User: A tryptophan in a loop, flanked by proline and glutamate, marks the site on this target, a proteinase inhibitor I42 chagasin domain-containing protein from Pseudonocardiaceae. The binder is a nanobody.

Target sequence: MFVQLAQSDAGAATELRVGDTVELRLPETPTTGYRWRWRLPEGVRLVADEHIAPFSAEEDHPQGGREASGAGPPGMGGVRRLALEITGAGRHLLEADLARPWEGEPRRSLSFVLTTVRDYAK

Starting nanobody: QLQLVESGGGLVQAGGSLRLSCTASGSDIDMGWFRQGPGKEREFVAYIYGEGGRAYYADSVKGRFTISRDNAKNTLYLQMNSLKSEDTAVYYCAATDVNSSGPNVWGKGTRVTVSS

How should I read the effect of an edit?

Expert: Structures and outcomes alike are computed, and no experiment confirms them. Each variant is compared with the parent sequence, meaning the best design so far. Numbering runs sequentially along each chain, without an antibody scheme.

User: What does p.Ser100Ala do to the nanobody?

Expert: It is predicted to be neutral and is not kept. The edit removes a hydroxyl from the binder's CDR3 loop, but neither design has a reliable placement on the target, so contacts cannot be compared.

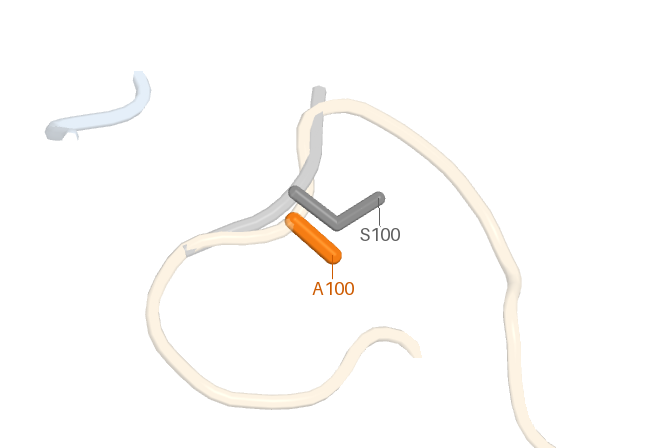
Binder edit p.Ser100Ala, with the old side chain gray and the new one orange; target residues, blue in close-ups, are too distant to appear here. Here and below, any dashes link polar atoms that lie close in one sampled model; the text follows the consensus of the predictions, so the two can differ.

User: What about p.Glu51Tyr/p.Tyr56Leu/p.Asp97Tyr?

Expert: This variant is predicted to bind worse. Two acidic binder residues become aromatic while position 56 loses its ring. With no dependable model of the complex, the cause stays open.

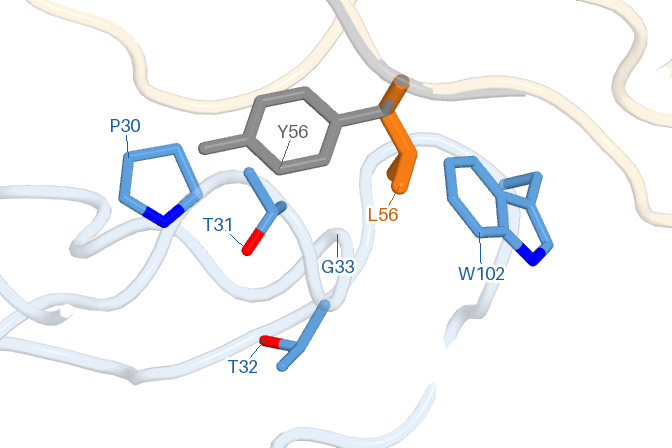
Edit p.Tyr56Leu near target Pro30 to Gly33 and Trp102, with the old binder overlaid on the new pose.

User: And p.Val98Leu?

Expert: Predicted affinity is about the same, so valine stays. Leucine adds a carbon to an already hydrophobic side chain, and the binder's placement remains uncertain.

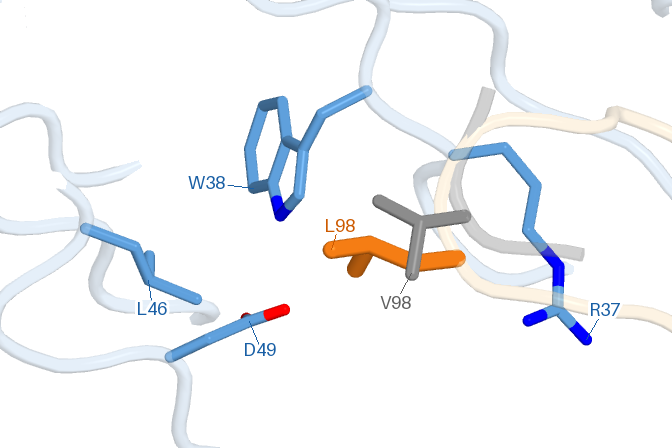
Edit p.Val98Leu with target Arg37, Trp38, Leu46 and Asp49.

User: How does p.Tyr49Ser/p.Arg54Asn/p.Asn99Leu fare?

Expert: The predicted effect is negative. The binder gives up an aromatic ring and a positive charge and gains a hydrophobic group in CDR3, but there are no trustworthy contacts to show which matters.

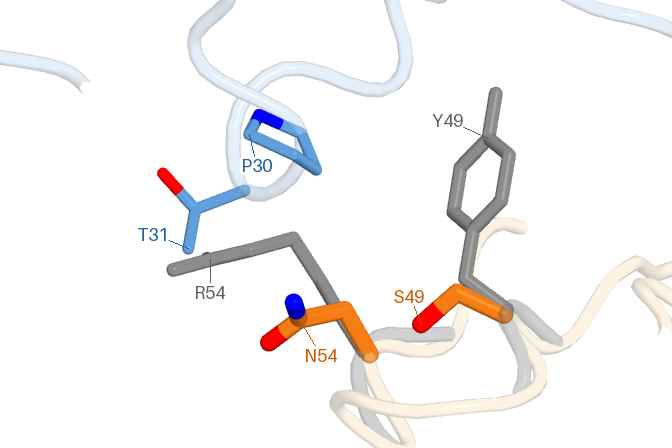
Edits p.Tyr49Ser/p.Arg54Asn near target Pro30 and Thr31, with the old binder overlaid on the new pose.

User: What happens with p.Pro103Tyr?

Expert: It is predicted to be deleterious. A large aromatic replaces a compact, rigid residue late in CDR3. Its bulk may fit poorly, though the complex is too uncertain to tell.

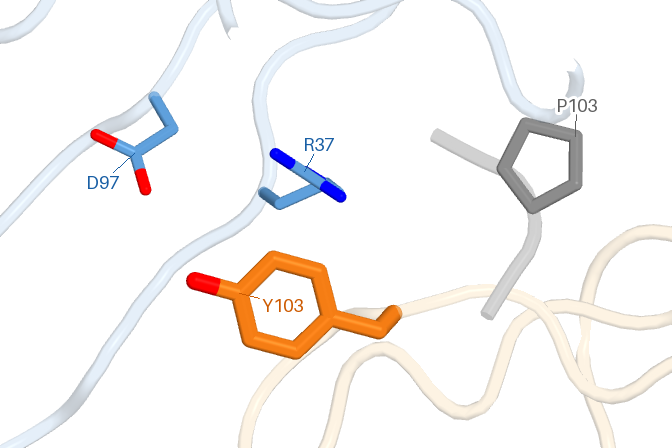
Edit p.Pro103Tyr near target Arg37 and Asp97, with the old binder overlaid on the new pose.

User: And p.Tyr47Leu/p.Tyr49Glu/p.Tyr56Arg?

Expert: Predicted affinity is lower, leaving the starting nanobody as the parent sequence. Three binder tyrosines go at once, two of them to charged residues. Lost aromatic surface is a possible reason, without a reliable structure to support it.

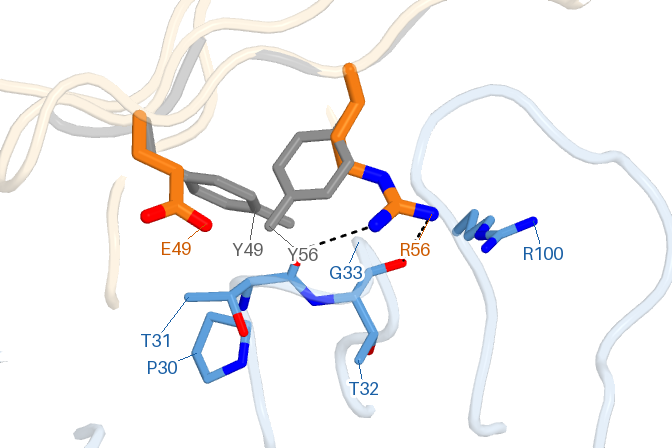
Edits p.Tyr49Glu/p.Tyr56Arg near target Pro30 to Gly33 and Arg100, with the old binder overlaid on the new pose.

User: What does p.Arg54Glu/p.Tyr56Phe/p.Gly102Thr do?

Expert: It is predicted to bind better and becomes the parent sequence. The nanobody now takes a defined position. Its Phe56 lies against target Thr31, Thr32, Gly33 and Trp102, its Glu54 meets target Thr31, and its Thr102 rests on target Gly104. A nonpolar ring plausibly suits the patch beside the tryptophan, but the edits arrive together and none can take sole credit.

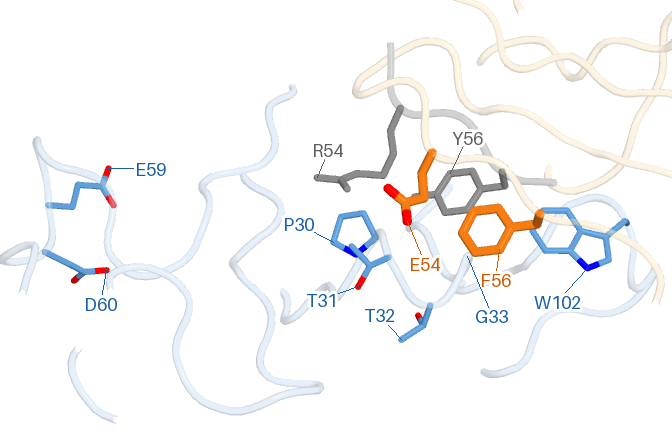
Edits p.Arg54Glu/p.Tyr56Phe with target Pro30 to Gly33, Glu59, Asp60 and Trp102.

User: What about p.Glu54Trp?

Expert: Predicted affinity is higher, and the edit is carried forward. Where glutamate meets only target Thr31, tryptophan spreads over target Pro30, Arg35 and His51. A broad indole is a good partner for proline, arginine and histidine side chains, which probably explains part of the gain. Binder Glu51 also acquires a salt bridge with target Arg35.

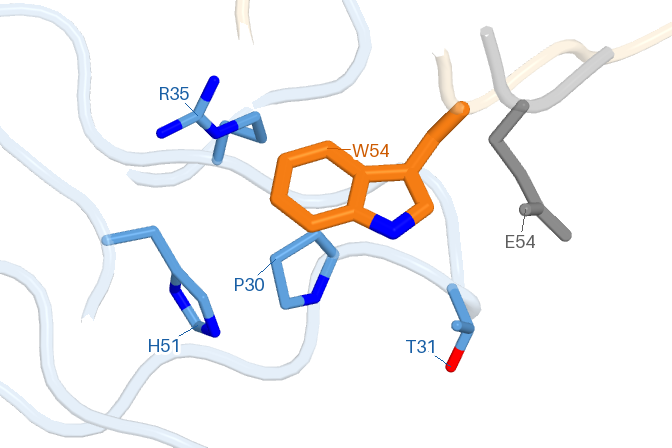
Edit p.Glu54Trp with target Pro30, Thr31, Arg35 and His51.

User: And p.Trp54Asn?

Expert: This edit is predicted to be damaging, so tryptophan stays. Asparagine only grazes target Pro30 and Thr31, giving up the packing against Arg35 and His51. Target Arg35 also trades its salt bridge with binder Glu51 for one with binder Asp30. Since both glutamate and asparagine trail tryptophan, the position seems to reward a large, flat surface.

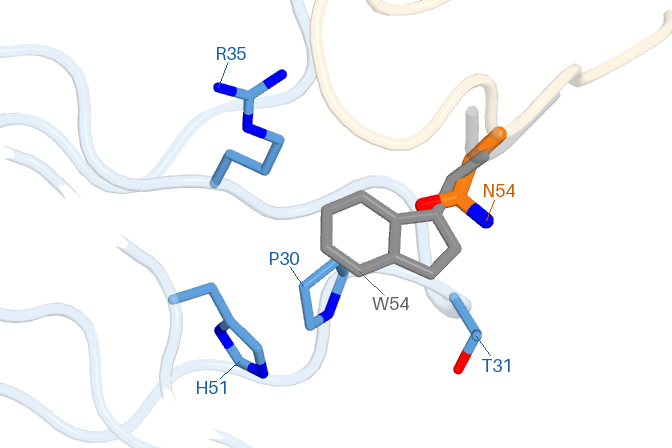
Edit p.Trp54Asn with target Pro30, Thr31, Arg35 and His51.

User: How does p.Asp30Trp fare?

Expert: It is predicted to bind far worse. In the parent sequence, binder Asp30 forms a salt bridge with target Arg37; with tryptophan there, the nanobody no longer docks convincingly. The charge pair may be an anchor, although the added bulk could also be at fault.

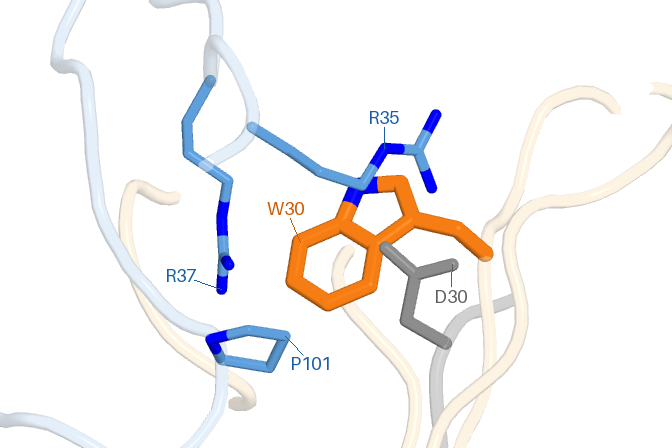
Edit p.Asp30Trp with target Arg35, Arg37 and Pro101.

User: What happens with p.Asp97Ala/p.Asn99Tyr/p.Ser100Tyr?

Expert: The combination is predicted to be tolerated, with no gain, and is not adopted. Binder position 97 loses its backbone hydrogen bond to target Arg37 and now just brushes it. Position 99 exchanges a hydrogen bond to the backbone of target Leu40 for packing against that residue, while position 100 keeps its backbone bond to Arg37. Losses and gains may cancel, or these side chains may matter little.

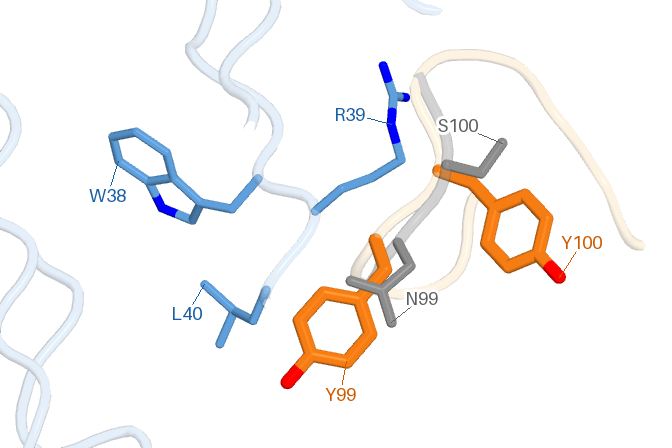
Edits p.Asn99Tyr/p.Ser100Tyr with target Trp38, Arg39 and Leu40.

User: And p.Phe56Tyr/p.Asn99Phe/p.Pro103Val?

Expert: Predicted affinity falls. Binder Tyr56 adds a hydrogen bond to the backbone of target Pro30, and binder Val103 bonds backbone to backbone with target Pro101. However, binder Phe99 loses the bond to target Leu40 and scarcely reaches target Arg39. Elsewhere, binder Tyr49 leaves target Trp102, and binder Glu51 and Trp54 both lose target Arg35, with Trp54 picking up target Thr31. The new bonds apparently fail to offset these losses.

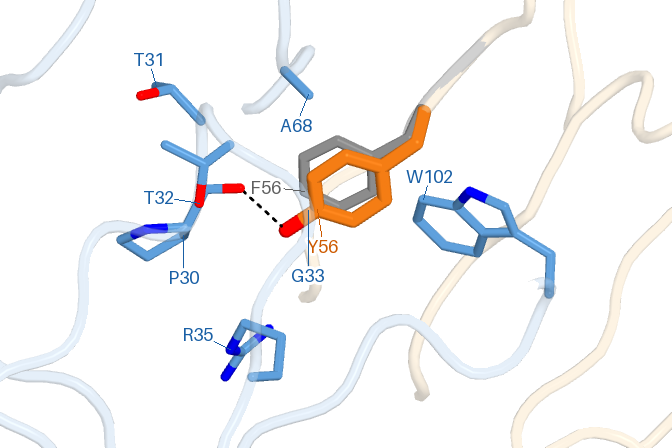
Edit p.Phe56Tyr near target Pro30 to Gly33, Arg35 and Trp102, with the old binder overlaid on the new pose.

User: What does p.Tyr47Phe/p.Tyr49Leu/p.Trp54Pro do?

Expert: The predicted effect is strongly negative. Binder position 47 still sits against target Pro101 and Trp102. Binder Leu49, though, lacks the tyrosine's hydrogen bond to the backbone of target Gly33 and its contact with Trp102, and binder Pro54 covers target Pro30 and Thr31 while missing Arg35 and His51. The Arg35 salt bridge shifts from binder Glu51 to Asp30, and binder Ser101 loses its hydrogen bond to target Asp97. Positions 49 and 54 are the likelier causes, though neither is isolated.

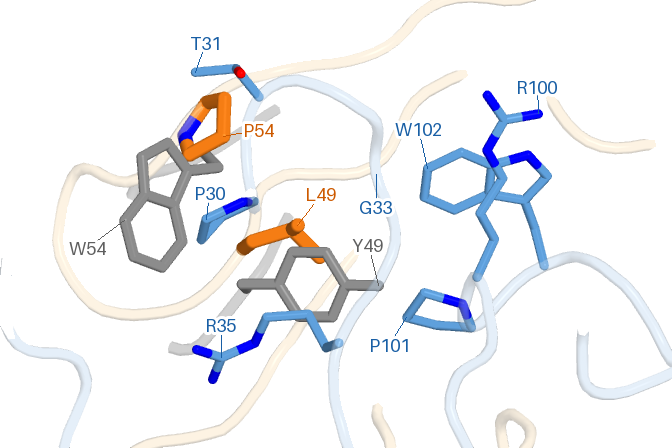
Edits p.Tyr49Leu/p.Trp54Pro with target Pro30, Thr31, Gly33, Arg35 and Arg100 to Trp102.

User: What about p.Phe56Tyr/p.Asn99Phe/p.Ser101Pro?

Expert: Predicted affinity is much lower. Binder Ser101 leans on target Arg37 and hydrogen-bonds to target Asp97, whereas proline, which has no hydrogen bond donor, contacts target Pro106 instead. As before, binder Tyr56 gains the bond to target Pro30 and position 99 loses the one to target Leu40. Binder Tyr49 again parts from target Trp102, and the binder's Glu51 salt bridge breaks. Proline may deepen the drop, but this variant also lacks the valine that earlier accompanies the other two edits.

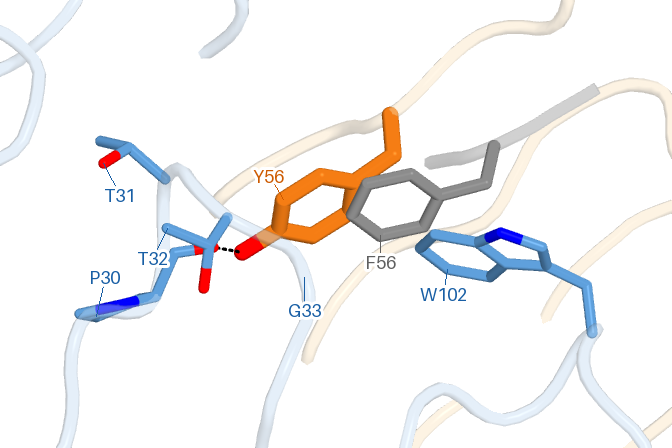
Edit p.Phe56Tyr with target Pro30 to Gly33 and Trp102.

User: And p.Pro103Val alone?

Expert: It is predicted to be beneficial and joins the parent sequence. Valine keeps proline's packing against target Pro101 and adds a hydrogen bond between the two backbones, plausibly because it has the amide hydrogen that proline lacks. Binder Ser101 also settles against target Asp97. Tyrosine has that hydrogen too, yet is predicted to hurt the starting nanobody, so side chain size or the surrounding sequence probably matters as well.

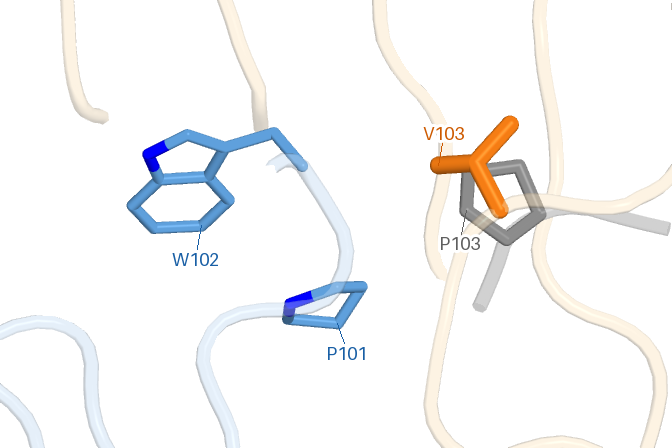
Edit p.Pro103Val with target Pro101 and Trp102.

User: How does p.Phe56Tyr/p.Val98Pro/p.Ser101Ala fare?

Expert: This variant is predicted to bind worse. Binder Ala101 stays against target Arg37 and Asp97 but loses serine's hydrogen bond to the latter. Binder position 98 only skims target Arg37 and Trp38 either way, and binder Tyr56 again bonds to the backbone of target Pro30. The hydroxyl removed at 101 and the one added at 56 are both suspects.

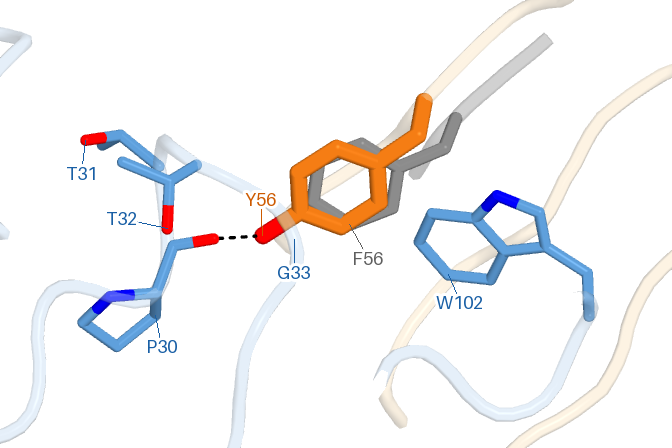
Edit p.Phe56Tyr beside target Pro30 to Gly33 and Trp102.

User: What does p.Ser100Ala do in this parent sequence?

Expert: Predicted affinity is essentially unchanged, and serine stays. Binder position 100 hydrogen-bonds to target Arg37 through its backbone with either residue, which likely explains why the side chain makes so little difference.

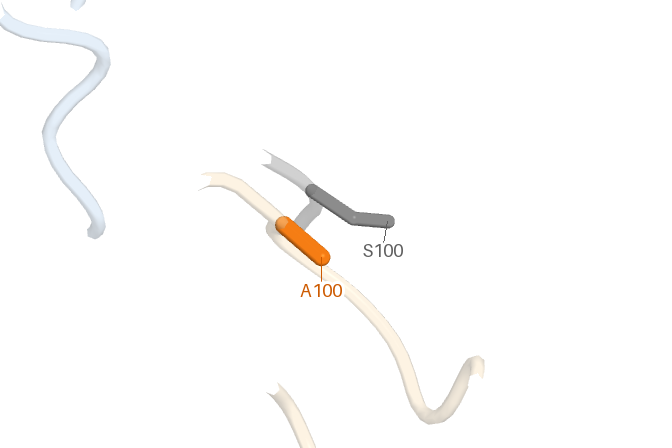
Edit p.Ser100Ala, with no target residue near enough to be drawn.

User: And p.Glu51Asp/p.Phe56Tyr/p.Thr102Leu?

Expert: The set is predicted to be deleterious and is not kept. The shorter binder Asp51 retains the salt bridge with target Arg35 but loses glutamate's hydrogen bond to the backbone of target His51. Binder Tyr56 bonds to target Pro30 while leaving Thr32. Binder Leu102 touches target Pro101 and Gly104 in addition to threonine's partner, Glu105. That wider packing seems insufficient to compensate, though the individual effects cannot be separated.

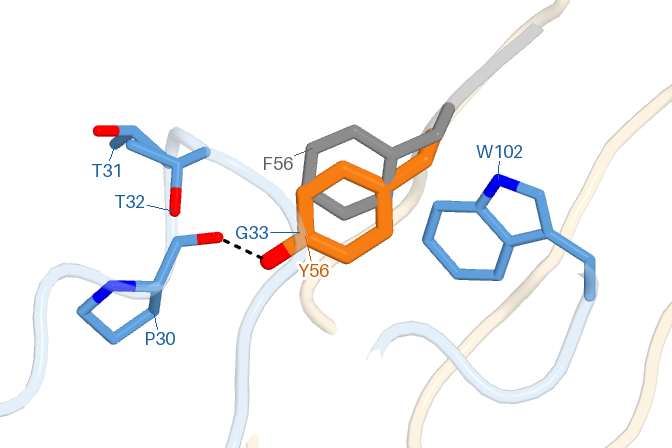
Edit p.Phe56Tyr alongside target Pro30 to Gly33 and Trp102.

User: Which design comes out best overall?

Expert: The one carrying p.Arg54Trp/p.Tyr56Phe/p.Gly102Thr/p.Pro103Val. It is predicted to bind far better than the start, with moderate confidence in the modelled interface.

Final sequence: QLQLVESGGGLVQAGGSLRLSCTASGSDIDMGWFRQGPGKEREFVAYIYGEGGWAFYADSVKGRFTISRDNAKNTLYLQMNSLKSEDTAVYYCAATDVNSSTVNVWGKGTRVTVSS

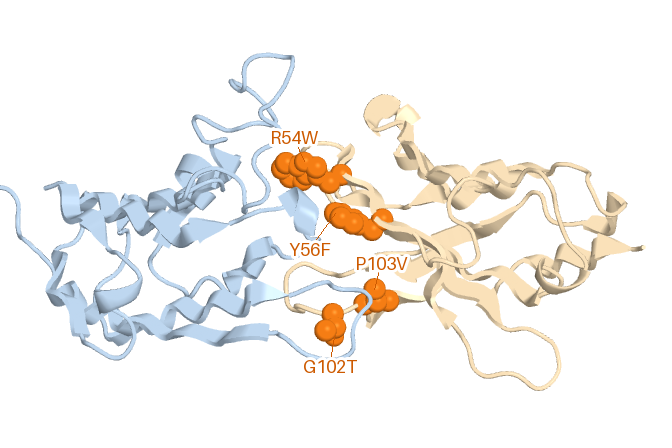
The whole final complex, with the target pale blue, the binder pale orange and side chains that differ from the start as orange spheres.

User: What does this target want from a binder?

Expert: The predictions favor aromatic packing around target Trp102, supplied by binder Phe34, Phe44, Tyr47, Tyr49 and Phe56, and a large ring at binder position 54 to cover target Pro30, Arg35 and His51. They also favor acidic partners for the target's arginines: binder Asp30 for Arg37, and binder Glu51 for Arg35.

In CDR3, much depends on the backbone. Binder positions 96, 97 and 100 use it to bond to target Arg37, and Val103 uses it for target Pro101. The favored design also has a small hydroxyl at binder position 101 facing target Asp97, and threonine at 102 against target Glu105, while the side chain at 100 appears free to vary.

The predictions argue against replacing binder Asp30 with tryptophan or shrinking Trp54. Variants that replace binder Tyr49, Glu51 or Ser101, or restore Tyr56, also have lower predicted affinity, although those edits always come with others. An extra hydrogen bond appears to help only when the surrounding packing and polar contacts survive.